The target was an antibiotic biosynthesis monooxygenase from Novosphingobium.

Target sequence: MLLVIGHLRFPAGARAGVLAALAEITRETRAEPGCLFYDFAEDVLEPDCFRVSEGWRDAEALRGHWASAHMDRFRAAREALGMSERVVTLYETAGPTEI

Starting nanobody, numbered sequentially: QVQLVESGGGLVQAGGSLRLSCAASGRTSSIRAVGWFRQAQGKEREFVATILFKLGLIYYTNSVKGRFTISRDDATNTVYLQMNSLKPEDTAIYYCAAHSNSQGITIDNEEGFDYWGQGTQVTVSS

Predicted complex (target, then binder):
């Protein structure tokens, strides 16, 4: 299982367009067979910061996501919306443990 | 410690090709990923491509996808960037960088990379 954890930043004036683009990529990505979860959330303290959490079955699934047409469209959309920062980190995990 | 040395830069006409090399030495067994970044004159350094060693995952910035290929030679501890269909906009200093910490792997942001080469100039004439 792979986790991808990170955030994106956009200008405050782009918020409505950002939410629309994030909703679209979320819908498309959750339909991918190897996607375990794919979530965006607004940061409670930083209104221009959108947190992402992704779960992928394996490297093949993540490779397919990165090569997808909807990721190509999302990359273009976030450039047009003025994305100022993207920081994402990949973690290899044994999977979830209940607590 | 890890040392990285880039080579293969130069002057090429638009539409041409270059192959950059990033040779790693020192504690190379600690390297988990190698990335290529570039900096054009007067601009911020930007991500180009990353290869993750264990998983074999490769990620490209959108502007080079389909034209550039990152690859690794395990036997020589060398990572390559094959640059085809070069454009004047590709003119920059190209840096290789290594990610060696044991936490997560930052895919396309320079702040996650621990070791950096000195850079090699690529100039694409129109």

All structures and binding changes here were computed, not measured.

## Mutant 1

I107->L + D108->E changed the nanobody's CDR3. I107 had packed against target W66, V88 and L90, with a backbone hydrogen bond to V88, while D108 formed a salt bridge with target R86. Predicted affinity increased, and this mutant became the parent. L107 kept all but the L90 contact, and E108 kept the bridge. The contacts did not explain the gain.

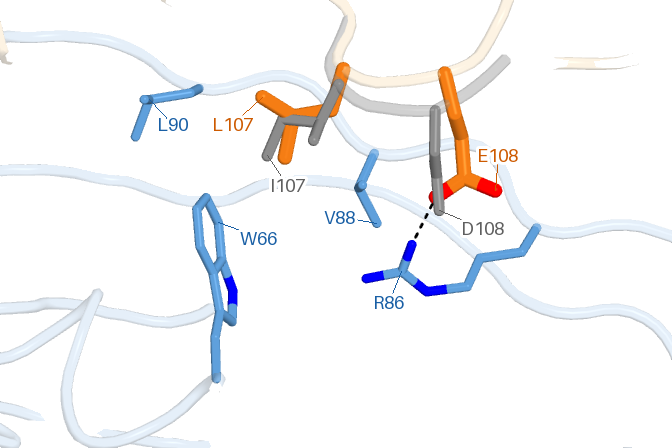
I107->L + D108->E beside target W66, R86, V88 and L90, with old side chains gray, new ones orange and target residues blue. Dashes in these pictures mark polar contacts in a single prediction; the text follows the consensus of the predictions, so the two can differ.

## Mutant 2

T106->M removed a CDR3 hydroxyl from a residue hydrogen-bonded to target T89. The replacement was predicted to be advantageous and was carried forward. Methionine packed against T89, and binder E108 gained packing on target R86, so added surface contact perhaps outweighed the lost bond.

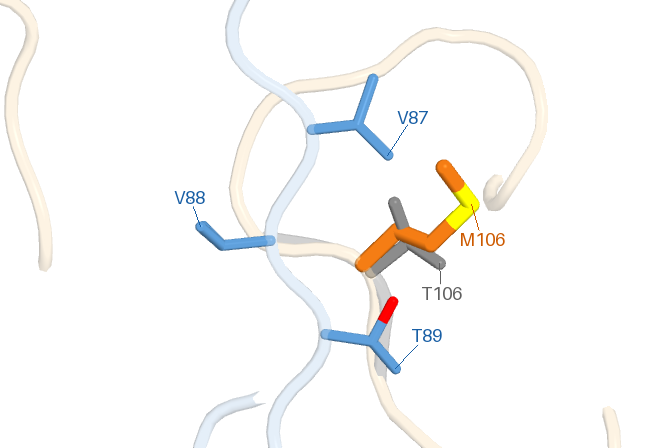
T106->M beside target V87, V88 and T89.

## Mutant 3

L52->A + Y59->D + L107->G shrank side chains in CDR2 and CDR3. L52 had touched target L90, Y59 target W66 and R86, and L107 target W66 and V88. Computed binding went down sharply. A52 lost steady contact, D59 retained only W66, and G107 merely grazed V88. Stripping so much hydrophobic surface was the likely cause.

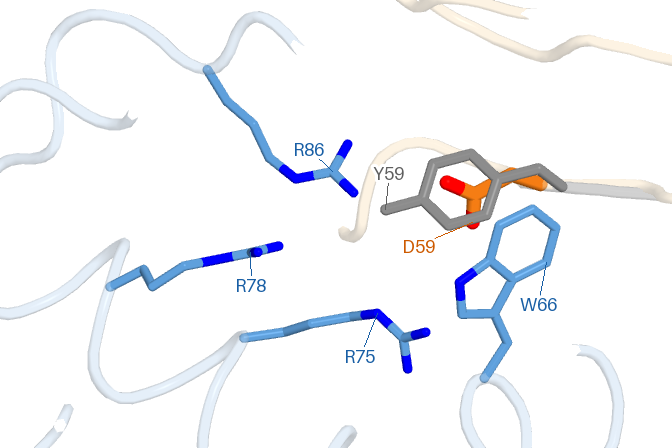
Y59->D beside target W66, R75, R78 and R86.

## Mutant 4

L107->Q put a polar amide where leucine had rested on target W66 and V88. This was expected to reduce affinity. Glutamine held on to V88 and added a hydrogen bond to target R86, but lost W66. The pocket apparently valued nonpolar packing above an extra polar bond.

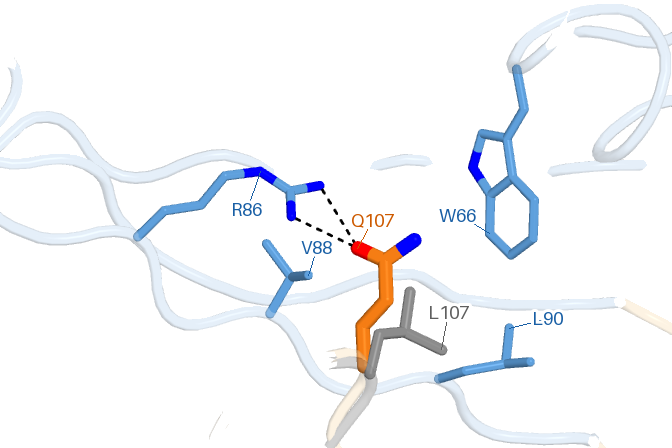
L107->Q beside target W66, R86, V88 and L90.

## Mutant 5

In L55->V + L57->D + I105->N, the CDR2 leucines had covered target L2 (L55) and A59, R63 and W66 (L57), while I105 bonded backbone to backbone with target L90. The modelled interface deteriorated severely. No reliable pose emerged, leaving the contacts unknown. A charge on the largely nonpolar patch under L57 was one plausible cause.

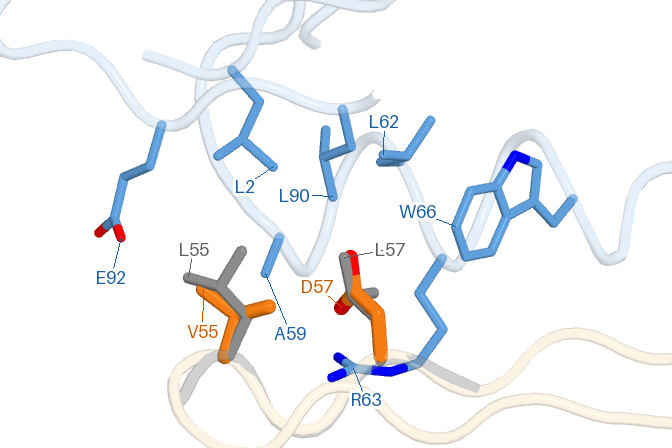
L55->V + L57->D laid onto the parent's pose, beside target L2, A59, R63, W66 and E92.

## Mutant 6

G56->S + G104->V added side chains to glycines that had only brushed the target, G56 at R63 and G104 at T89, L90 and Y91. The pair was predicted to be highly damaging. S56 made a backbone hydrogen bond to R63 and V104 packed on T89 and Y91, but binder M106 lost T89. Either loop may have needed glycine's flexibility.

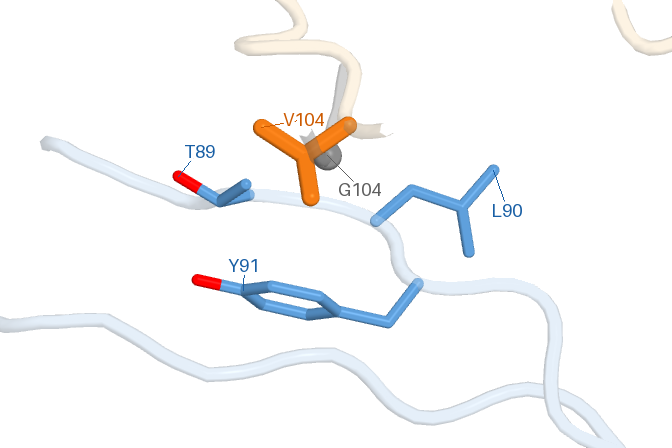
G104->V beside target T89, L90 and Y91.

## Mutant 7

I58->P replaced a CDR2 residue that scarcely reached target W66. It was predicted to be tolerated, without benefit, so the parent stayed. Proline only skimmed target R63 and W66, consistent with a peripheral position.

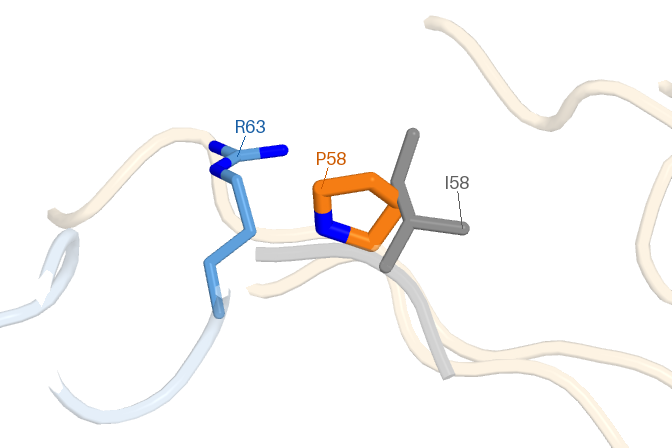
I58->P beside target R63.

## Mutant 8

K54->R altered a CDR2 lysine that packed against target E92 and formed a salt bridge with it. Computed binding was essentially unchanged, and the parent was retained. Arginine preserved the bridge, suggesting that either positive side chain could serve.

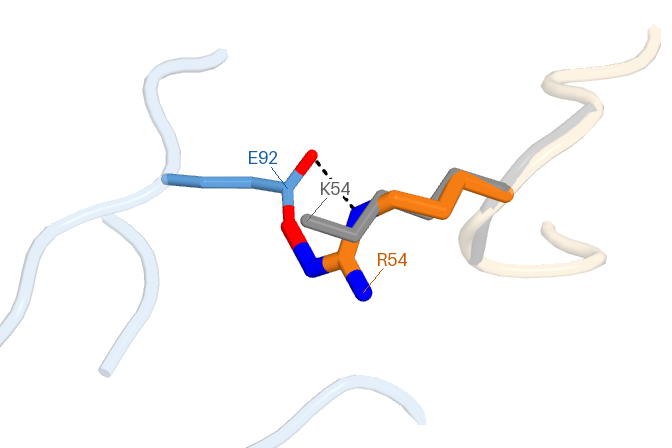
K54->R beside target E92.

## Mutant 9

L52->I + K54->R + I58->P combined the previous two replacements, near target E92 and W66, with a change to the leucine on target L90. The modelled interface improved, making this the new parent. I52 kept L90, R54 kept E92, and P58 packed on target R63. Binder L55 and L107 also gained packing on E92 and L90, respectively. Since R54 and P58 had been neutral separately, the benefit probably came from I52 or from the combination.

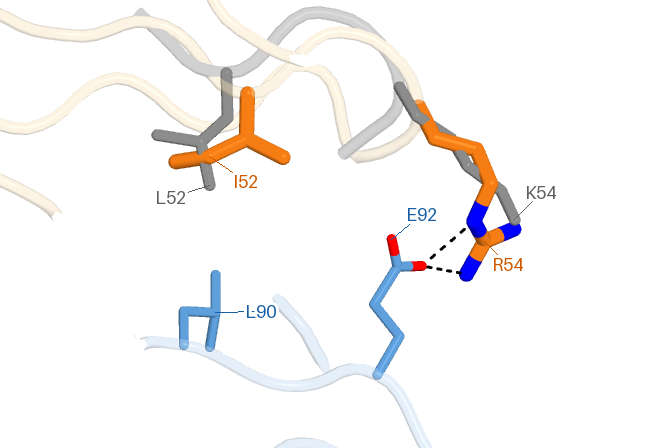
L52->I + K54->R beside target L90 and E92.

## Mutant 10

L55->Q + G104->Y + L107->I changed the leucine on target L2 and E92, the glycine near target T89 to Y91, and the leucine on target W66, V88 and L90. Predicted affinity decreased. Y104 packed on T89 and Y91, and I107 kept leucine's partners. Q55 hydrogen-bonded to E92 while binder R54 lost its salt bridge there, possibly a poor trade.

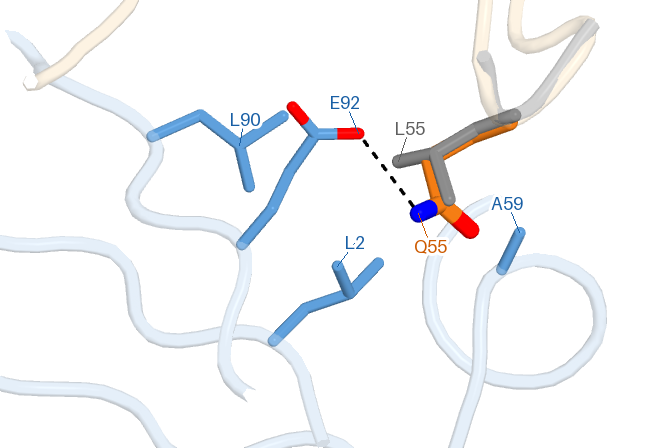
L55->Q beside target L2, A59, L90 and E92.

## Mutant 11

R54->K + L107->I + N109->P restored two starting residues, at target E92 and the W66 pocket, and replaced an asparagine that packed on target V87 and hydrogen-bonded to the R86 backbone. A large drop in computed binding followed. K54 and I107 kept their contacts, whereas P109 retained only V87. The missing bond or proline's rigidity may have mattered, though neither was tested alone.

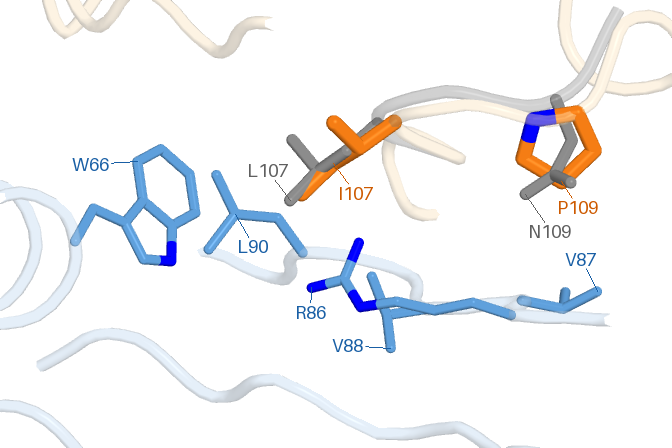
L107->I + N109->P beside target W66, R86, V87, V88 and L90.

## Mutant 12

P58->Q + I105->F replaced the proline against target R63 and the isoleucine whose backbone paired with target L90. The mutant was predicted to be damaging. F105 kept that pairing without adding packing, Q58 left R63, and binder I52 lost L90. CDR2 may have sat less snugly.

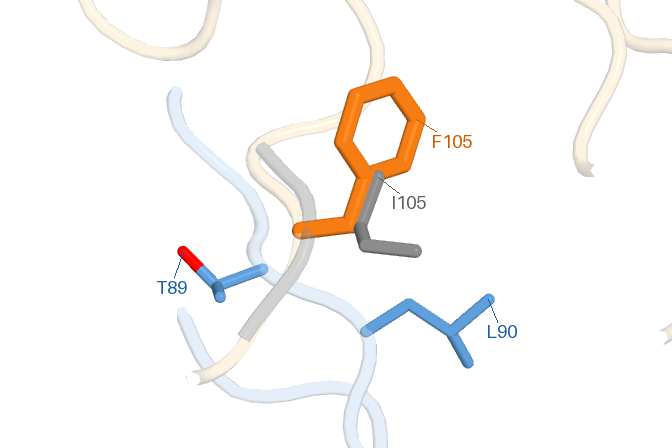
I105->F beside target T89 and L90.

## Mutant 13

R54->N + I105->M + E108->W changed the residues salt-bridged to target E92 and R86, plus the backbone partner of target L90. These replacements were expected to reduce affinity greatly. N54 hardly reached E92, M105 kept its backbone bond, and W108 packed on target W66, R86 and V88. That packing apparently could not offset the lost bridges and neighboring hydrogen bonds.

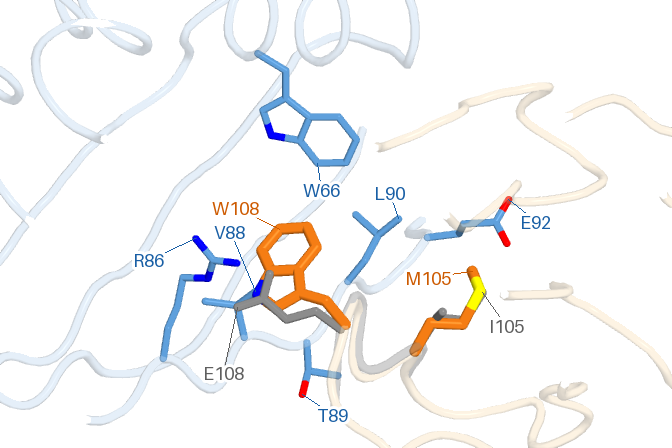
I105->M + E108->W beside target W66, R86, V88, L90 and E92.

## Mutant 14

Y59->G deleted the binder ring that packed on target W66 and hydrogen-bonded to target R86. Predicted affinity decreased steeply. Glycine made no steady contact, and binder I52, L55 and L57 lost packing too. The tyrosine thus seemed both to grip the target and to support CDR2.

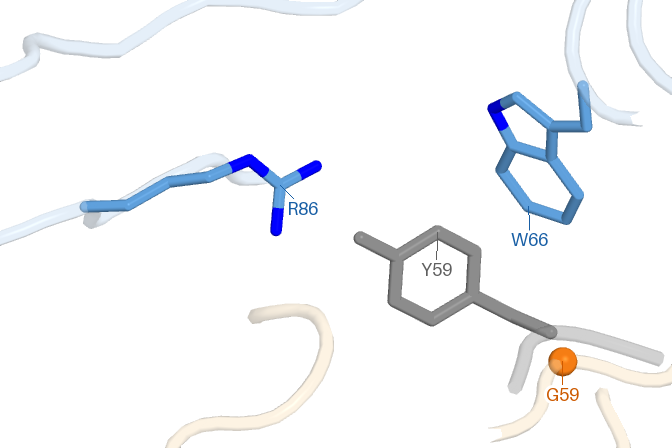
Y59->G beside target W66 and R86.

## Mutant 15

G104->Y + I105->N changed adjacent residues along the target strand from T89 to Y91, where G104 made glancing contact and I105 paired with L90. Computed binding went down substantially. Y104 packed on T89 and Y91 and N105 kept the pairing, but binder L107 lost its backbone bond to target V88, and I52 lost L90. CDR3 had probably shifted against the strand.

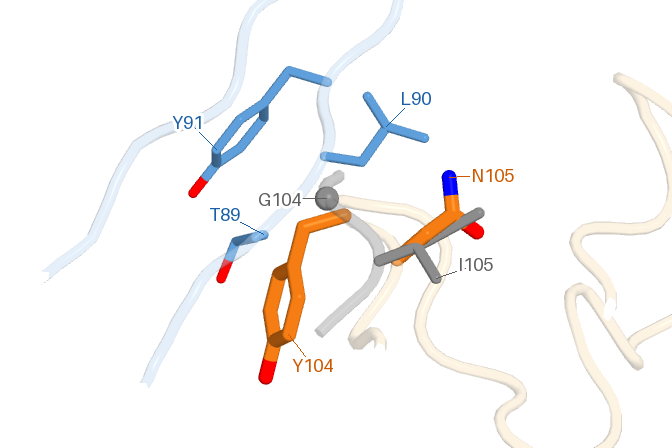
G104->Y + I105->N beside target T89, L90 and Y91.

## Mutant 16

L57->Y enlarged the residue lying on the target helix at A59, R63 and W66. On its own, it was predicted to be severely damaging. Tyrosine kept R63 and W66 but lost A59, while binder G56 lost its backbone bond to R63 and L55 left target E92. The ring was probably too bulky here.

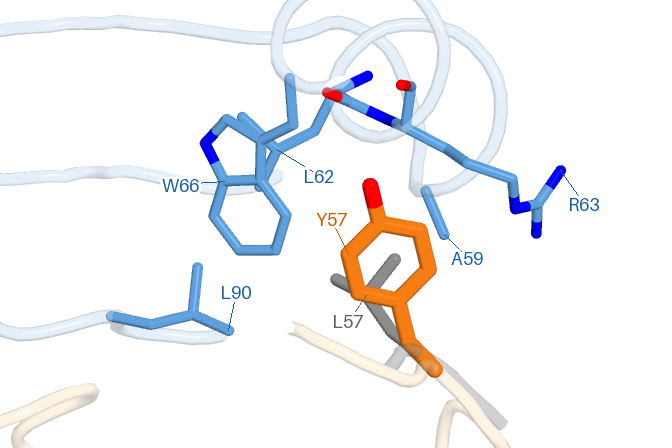
L57->Y beside target A59, L62, R63, W66 and L90.

## Mutant 17

R54->K + L107->V + N109->V changed the partners of target E92, the W66/V88/L90 pocket, and R86/V87, respectively. The modelled interface deteriorated greatly. K54 kept the salt bridge, but V107 only grazed V88 and V109 lost the bond to R86. Valine was likely too short for the pocket, and its side chain could not hydrogen-bond as asparagine's can.

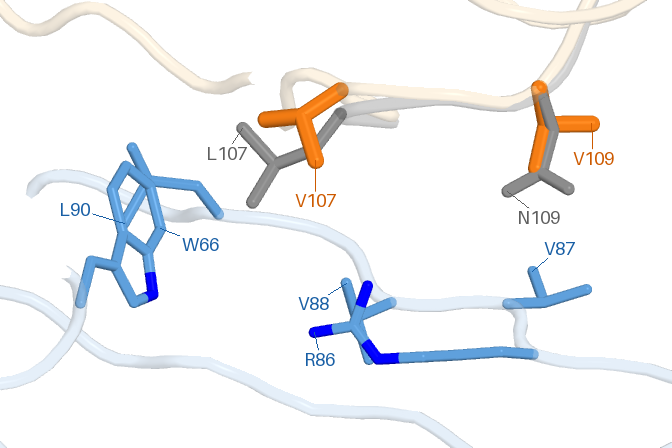
L107->V + N109->V beside target W66, R86, V87, V88 and L90.

## What the predictions favored

Mutant 9 was the best design, with a confidently modelled interface and far higher predicted affinity than the start. It carried L52->I + K54->R + I58->P + T106->M + I107->L + D108->E.

Final sequence: QVQLVESGGGLVQAGGSLRLSCAASGRTSSIRAVGWFRQAQGKEREFVATIIFRLGLPYYTNSVKGRFTISRDDATNTVYLQMNSLKPEDTAIYYCAAHSNSQGIMLENEEGFDYWGQGTQVTVSS

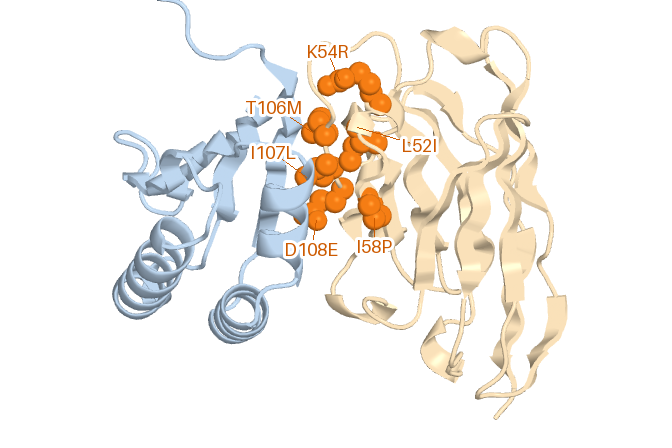
The final complex, with the target pale blue, the binder pale orange and side chains differing from the start as orange spheres.

The predictions favored hydrophobic cover around target W66, V88 and L90: leucine at binder 57 and 107, tyrosine at 59, and an aliphatic residue at 52. Methionine beat threonine at 106. CDR3 lay along the target strand, with backbone bonds from 105 and 107 and a hydrogen bond from N109. Complementary charges flanked this core, with lysine or arginine at 54 for target E92, an acid at 108 for target R86, and framework K65 for target D72.

The clearest things to avoid were an aromatic ring at 57, loss of the ring at 59, and polar glutamine at 107. Shrinking 107, replacing G104, I105 or N109, and removing the salt bridges also fared poorly in the models, though only alongside other replacements.